A nanobody against a head-to-tail connector complex protein

Our starting design is a nanobody that sits against the strands of a head-to-tail connector complex protein, mainly through its CDR2 loop, with help from CDR3.

The target: MSLDPMTSVVPFLRGQSDIPTGSVVGDMNDREVGDTTVYVYVEDGYRFLRDVGDRIYVSYEVYSLDRGEAVNLSLVVRKHLLEGFRDVSLGDLYFLDSHDEEYPNYEPDASSREHVYCGVVSLYCVEN

The starting nanobody: QVQLVESGGGLVQAGGSLRLSCAASGRIFSSRKMGWFRQAPGKEREFVAAIARFTGSTYYADSVKGRFTISRDNAKNTVYLQMNSLKPEDTAVYYCAAAKRGSSGLTPSDYLYWGQGTQVTVSS

Modelled complex:
Amino acid sequence: MSLDPMTSVVPFLRGQSDIPTGSVVGDMNDREVGDTTVYVYVEDGYRFLRDVGDRIYVSYEVYSLDRGEAVNLSLVVRKHLLEGFRDVSLGDLYFLDSHDEEYPNYEPDASSREHVYCGVVSLYCVEN
Amino acid sequence: QVQLVESGGGLVQAGGSLRLSCAASGRIFSSRKMGWFRQAPGKEREFVAAIARFTGSTYYADSVKGRFTISRDNAKNTVYLQMNSLKPEDTAVYYCAAAKRGSSGLTPSDYLYWGQGTQVTVSS
Repeated sequence: MSLDPMTSVVPFLRGQSDIPTGSVVGDMNDREVGDTTVYVYVEDGYRFLRDVGDRIYVSYEVYSLDRGEAVNLSLVVRKHLLEGFRDVSLGDLYFLDSHDEEYPNYEPDASSREHVYCGVVSLYCVEN
Repeated sequence: QVQLVESGGGLVQAGGSLRLSCAASGRIFSSRKMGWFRQAPGKEREFVAAIARFTGSTYYADSVKGRFTISRDNAKNTVYLQMNSLKPEDTAVYYCAAAKRGSSGLTPSDYLYWGQGTQVTVSS
């Protein structure tokens, strides 16, 4: 079985009570405009690097029609990524540390009128 | 208005080398995977190379592997394409591009921003 860190990150975020139910996705395939969405993915495709236990870059993008919701939820997601992946086993991975790489930036989608905040956290992990 | 500006194209004999540069705006550059594409007359735009945002991992079309090297200089917001052992079939307009977020970056549809291109002509 391939060890994709999103198999740990997505379920962890879905379990947080301050993240809207059903909002966390690993792909945008079934998403509609207006859905409050937390989109998380591996920025650089580090699938190969996880065999050696290196750092991965996780991007999160938070979409909402309400700008205040988008920014506040992006900060909630950022908090969980920074606090929840230090010295912990989640699924088949052990997470050693996390670092803030890019504080959420405002990147609106003019065509859909969606507000979007994007940030990046790096996670350091090894196989359990 | 072009947010990516290519330079370094020109005429070179087969077996020669050229280095292409692409200057990008800092926000586009710092937030995106960067790539090079090329388009020969009468052909579709094709993937040449891409470089990852954080790790610097590189990807190449089979036709250029071992001859071309993509690199990025984050301090200068510049991506480069070093082209060695050039062949007449490398003749094309070369485009720098910045990827859509979350894309694989392997096809033209994965790219949101494009430069205007620079001509590379390889004579036999």

Every structure and outcome here comes from computation, and none has been measured. Numbering runs sequentially along each chain, with no antibody scheme.

In CDR2, Ala52 rests against the target's Asp44, which also makes hydrogen bonds with the backbone along binder positions 53 to 55. The binder's Arg53 and Arg101 form salt bridges with target glutamates. We compare each variant with the reference, meaning the best design so far.

The first variant changes Ser31 to Arg, Arg53 to Tyr, Thr55 to Ser and Arg101 to Ala. On the target, Ser31 grazes Glu43 and Glu107, Arg53 pairs with Glu43 and Glu102, Thr55 touches Asp44, Tyr46 and Tyr57, and Arg101 pairs with Glu107 and lies against Glu61 and Cys118. The predicted effect on binding is unfavorable. No reliable pose emerges. Removing both salt-bridging arginines is a plausible cause, though the edits cannot be separated.

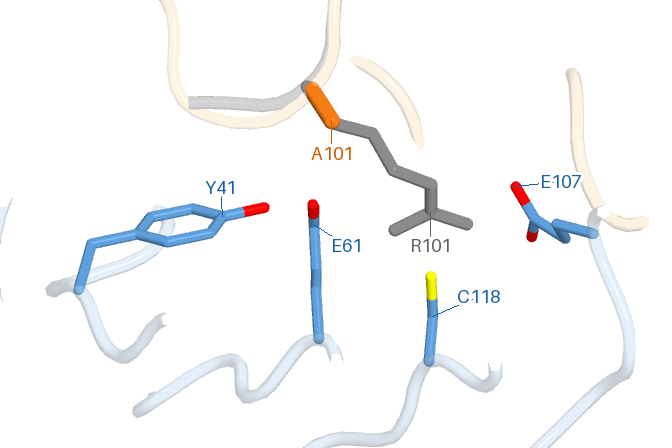
Arg101 to Ala, laid onto the reference pose near Tyr41, Glu61, Glu107 and Cys118, with the old side chain gray, the new one orange and target residues blue. Each close-up shows one of several predicted models, with close polar atoms joined by dashes; the text counts only contacts that most of the models share.

Next come Arg27 to Tyr, Arg32 to Lys, Arg53 to Asn and Thr55 to Tyr. Arg27 brushes the target's Asn105, Arg32 has no stable contact, and Arg53 and Thr55 sit as before. Edited this way, the binder is predicted to bind less strongly. Its placement is again uncertain. Asparagine cannot supply arginine's charge, which may contribute.

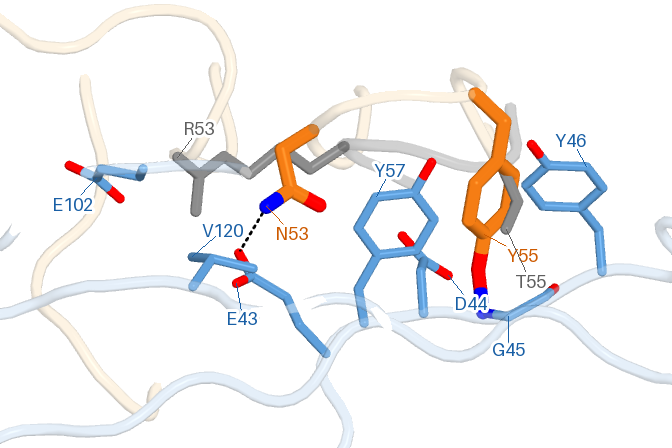
Thr55 to Tyr and Arg53 to Asn, with the target's Glu43, Asp44, Tyr46, Tyr57 and Glu102.

In CDR3, we try Lys100 to Pro, Ser104 to Tyr, Leu106 to Phe and Pro108 to Ala. None of the original residues steadily touches the target. Under this variant, the modelled interaction is disfavored. There is no dependable pose, and lost side-chain contacts cannot explain that. Removing one proline and adding another might reshape the loop.

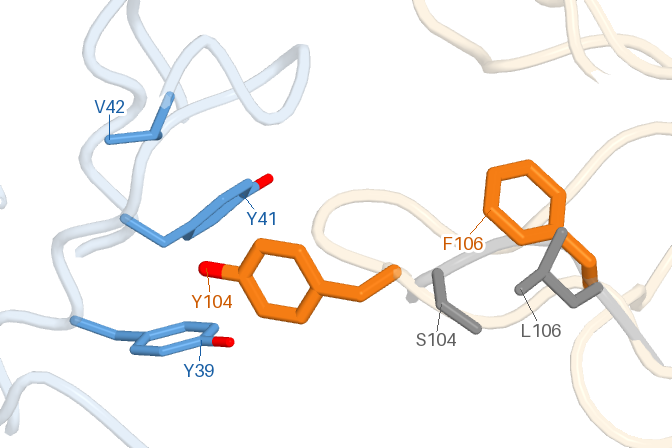
Ser104 to Tyr and Leu106 to Phe, laid onto the reference pose near the target's Tyr39, Tyr41 and Val42.

Now take Arg27 to Gln, Thr55 to Tyr, Ser57 to Ala and Ser104 to Thr. Arg27 grazes the target's Asn105, Thr55 touches its Asp44, Tyr46 and Tyr57, and neither serine has a lasting contact. With these edits, the binder is expected to bind more tightly, and all four enter the reference.

The pose shifts. Tyr55 lies against the target's Tyr46 and keeps the backbone bond to Asp44, which the backbones of Gly56 and Ala57 now also reach. Thr104 meets the target's Tyr41, and the backbone of Gly102 bonds to its Tyr39 and Tyr41. Gln27 makes no steady contact. Both loops seem better seated, but no single edit can take the credit.

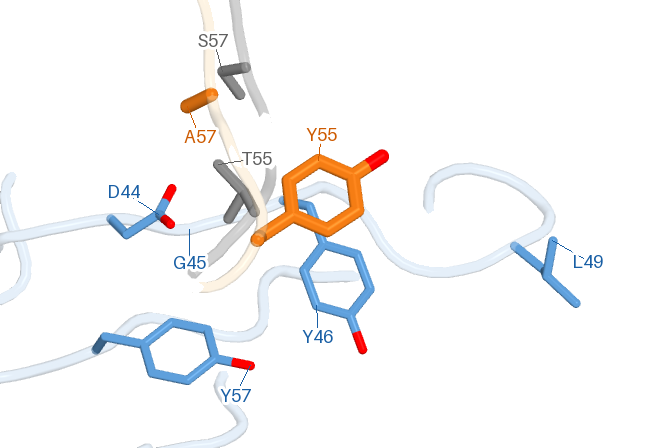
Thr55 to Tyr and Ser57 to Ala, with the target's Asp44, Gly45, Tyr46 and Tyr57.

The next edit is Phe54 to Leu. The phenylalanine touches the target's Glu43, Asp44, Tyr57, Glu102 and Val120. Predicted affinity improves over the reference, so leucine is carried forward. It keeps these contacts except Glu102, along with the backbone bond to Asp44. Tyr55 gains the target's Tyr57, while Arg101 gains a salt bridge to Glu61 and loses Cys118. A smaller hydrophobic side chain may let the loop settle more comfortably.

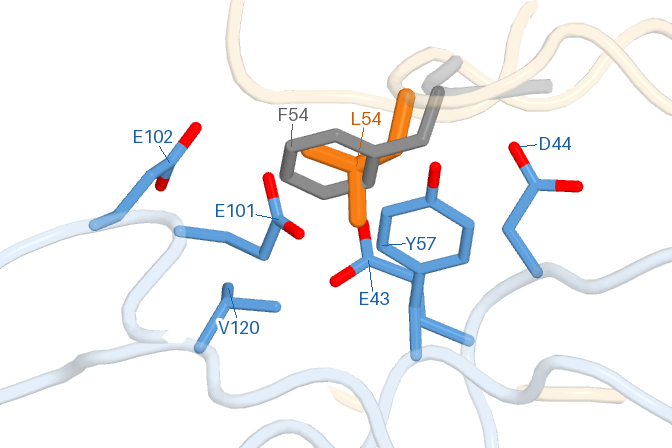
Phe54 to Leu, with the target's Glu43, Asp44, Tyr57, Glu102 and Val120.

Then we take Tyr55 to Thr, replacing the ring that lies against the target's Tyr46 and Tyr57. The computed verdict on binding is strongly unfavorable. Threonine adds a hydrogen bond to Asp44 and still touches Tyr57, but loses Tyr46. Contacts from Ala52 and Gly56 to Asp44 go too, as does the packing of Arg53 against Glu43. This isolated edit suggests that the ring helps seat the whole loop.

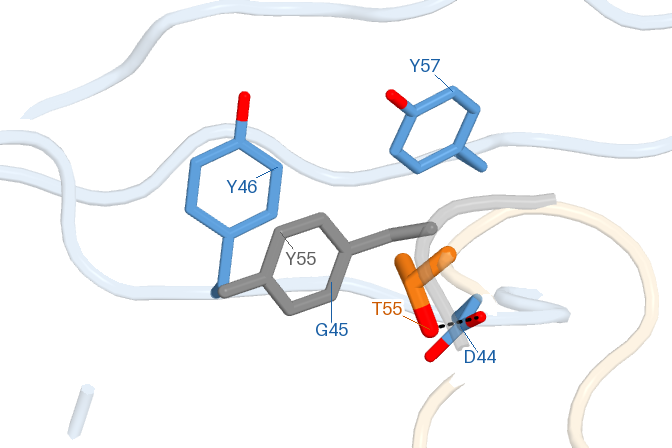
Tyr55 to Thr, with the target's Asp44, Gly45, Tyr46 and Tyr57.

Another variant combines Leu54 to Phe, Tyr55 to Thr, Lys100 to Arg and Thr104 to Tyr. Leu54 and Tyr55 cover the target's patch around Tyr57, Thr104 touches its Tyr41, and Lys100 has no steady partner. So edited, the binder is predicted to bind far less strongly. No convincing pose is found. The edits at 54 and 55 each restore a residue that fared worse in a direct comparison, which may be explanation enough.

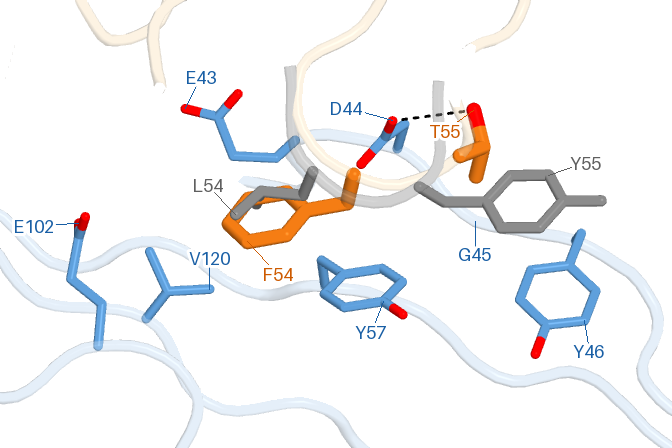
Leu54 to Phe and Tyr55 to Thr, with the target's Glu43, Asp44, Tyr46, Tyr57 and Val120.

Consider Arg53 to Tyr alone. The arginine lies along the target's Glu43 and pairs with both Glu43 and Glu102. Under this variant, the predicted interaction is heavily disfavored. The binder cannot be placed with confidence, presumably because a neutral ring cannot balance two carboxylates.

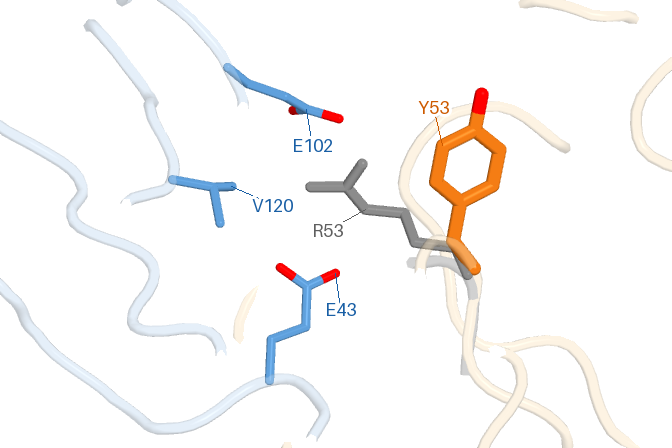
Arg53 to Tyr, laid onto the reference pose beside the target's Glu43, Glu102 and Val120.

We turn to Tyr55 to Ser, Ala57 to Gly, Lys100 to Arg and Thr104 to Tyr. On the target, Tyr55 touches Tyr46 and Tyr57, the Ala57 backbone bonds to Asp44, and Thr104 touches Tyr41, while Lys100 has no stable contact. With these edits, the binder is expected to bind much less tightly. The pose is unresolved. Losing the ring is a likely contributor, and glycine may loosen the loop.

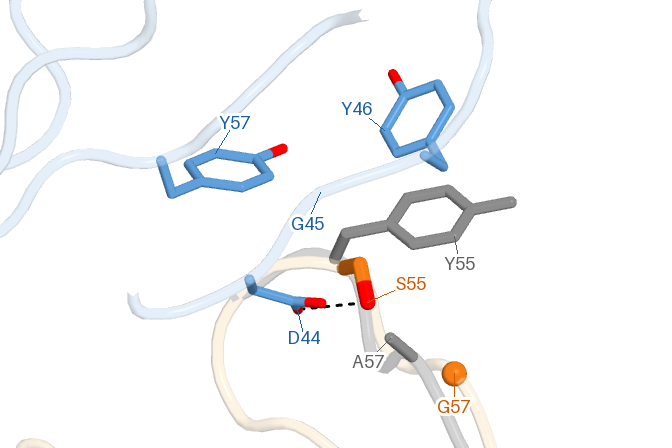
Tyr55 to Ser and Ala57 to Gly, with the target's Asp44, Gly45, Tyr46 and Tyr57.

Ala52 to Ser adds a hydroxyl to the methyl group resting on the target's Asp44. Predicted affinity falls far below the reference. Serine does hydrogen-bond to Asp44, but Gly56 and Ala57 lose their backbone bonds to it, and Tyr55 loses the target's Tyr57. The hydroxyl appears to compete with the backbone for the same carboxylate.

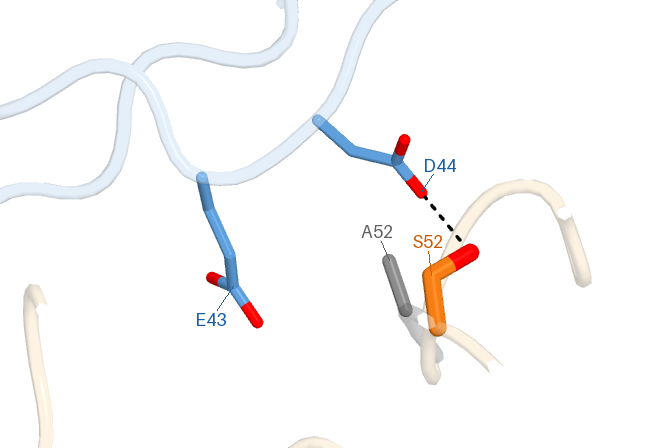
Ala52 to Ser, with the target's Glu43 and Asp44.

Next are Arg53 to Lys, Tyr55 to Trp, Arg101 to Pro and Gly102 to Lys. Arg53 holds the target's Glu43 and Glu102, and Tyr55 its two tyrosines. Arg101 pairs with the target's Glu61 and touches Val116 and the Glu107 backbone, while the Gly102 backbone bonds to Tyr39 and Glu61. The computed call on binding is strongly unfavorable. No trustworthy pose remains. With both loops disturbed, we cannot tell whether lysine at 53 or tryptophan at 55 would be tolerated alone.

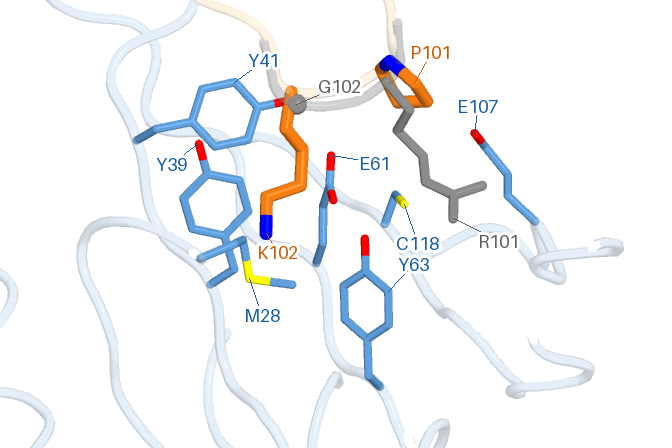
Arg101 to Pro and Gly102 to Lys, laid onto the reference pose near the target's Tyr39, Tyr41, Glu61 and Glu107.

Arg53 to Asp reverses the charge that pairs with the target's Glu43 and Glu102. With this edit, binding is predicted to be much weaker. There is no credible pose. Aspartate removes the salt bridges and probably repels both glutamates.

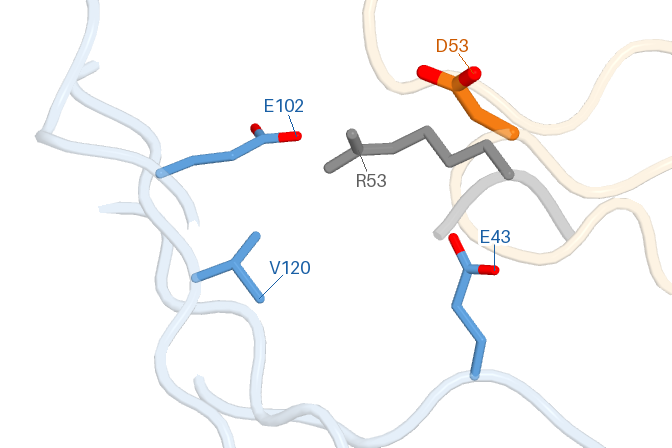
Arg53 to Asp, with the target's Glu43, Glu102 and Val120.

In CDR1, Arg32 to Ser replaces a residue with no steady target contact. Under this variant, the modelled interaction is favored, and serine joins the reference. It makes no steady contact either, so the contacts do not explain the gain.

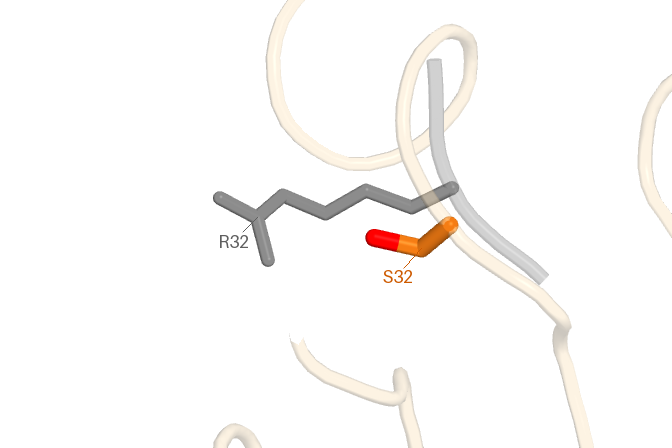
Arg32 to Ser, with no target residue close enough to draw.

Next door, Ser31 to Asn changes a residue that now has no stable contact. The binder is expected to bind about as tightly, and the reference keeps serine. Asparagine also finds no partner, which fits a position of little consequence for this small polar swap.

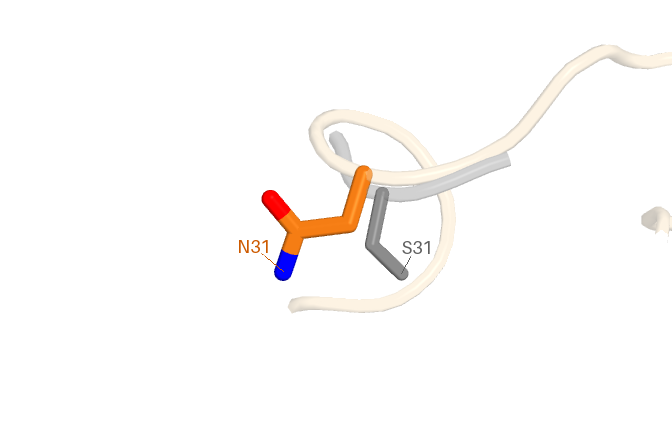
Ser31 to Asn, with no target residue close enough to draw.

We also try Tyr55 to Thr, Ala57 to Ile, Lys100 to Arg and Thr104 to Ser. On the target, Tyr55 meets Tyr46 and Tyr57, Ala57 bonds to Asp44, Thr104 meets Tyr41, and Lys100 has no regular partner. Predicted affinity is greatly diminished. The pose shifts, and Thr55 touches Asp44 and Tyr57 but not Tyr46. Ile57, Arg100 and Ser104 make no steady contacts, Leu54 and Thr55 lack their backbone bonds to Asp44, and Ala52 and Arg53 lose packing. CDR2 seems to come unseated, though the blame cannot be divided.

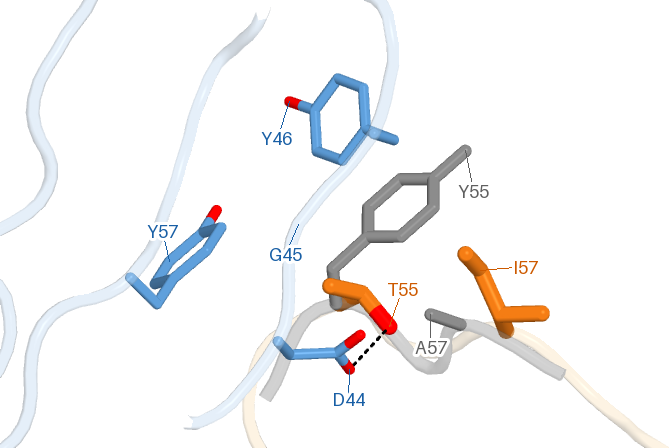
Tyr55 to Thr and Ala57 to Ile, with the target's Asp44, Gly45, Tyr46 and Tyr57.

The best design overall therefore carries Arg27 to Gln, Arg32 to Ser, Phe54 to Leu, Thr55 to Tyr, Ser57 to Ala and Ser104 to Thr. It is predicted to bind far better than the start, with moderate confidence in its modelled interface.

Its sequence: QVQLVESGGGLVQAGGSLRLSCAASGQIFSSSKMGWFRQAPGKEREFVAAIARLYGATYYADSVKGRFTISRDNAKNTVYLQMNSLKPEDTAVYYCAAAKRGSTGLTPSDYLYWGQGTQVTVSS

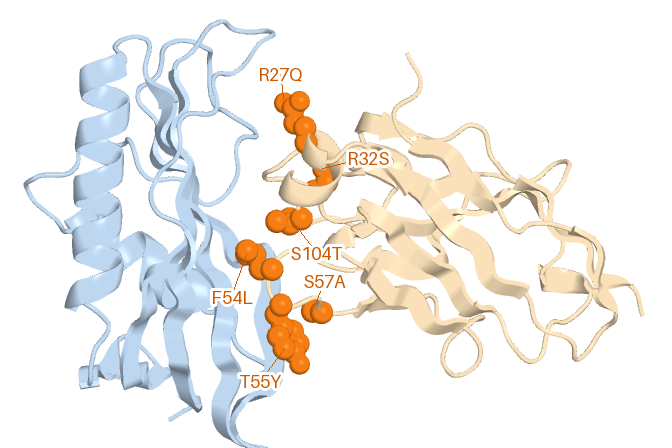
The final complex, with the target pale blue, the binder pale orange and side chains that differ from the start as orange spheres.

So what does this target want? The predictions favor a CDR2 whose backbone, from 54 to 57, surrounds the target's Asp44, with a small nonpolar alanine at 52. They favor arginine at 53 for the target's Glu43 and Glu102, leucine over phenylalanine at 54 beside its Val120, and tyrosine at 55 against its Tyr46 and Tyr57. Serine does better than arginine at 32, for reasons unknown.

Other preferences rest on combined edits and are less certain: alanine at 57, arginine at 101 for the target's Glu61 and Glu107, glycine at 102 for backbone bonds to its Tyr39, Tyr41 and Glu61, and threonine at 104 against its Tyr41. The predictions argue against a neutral or acidic residue at 53, a small one at 55 and a hydroxyl at 52. Here, an extra side-chain hydrogen bond to Asp44 appears a poor trade for the backbone's hold on it.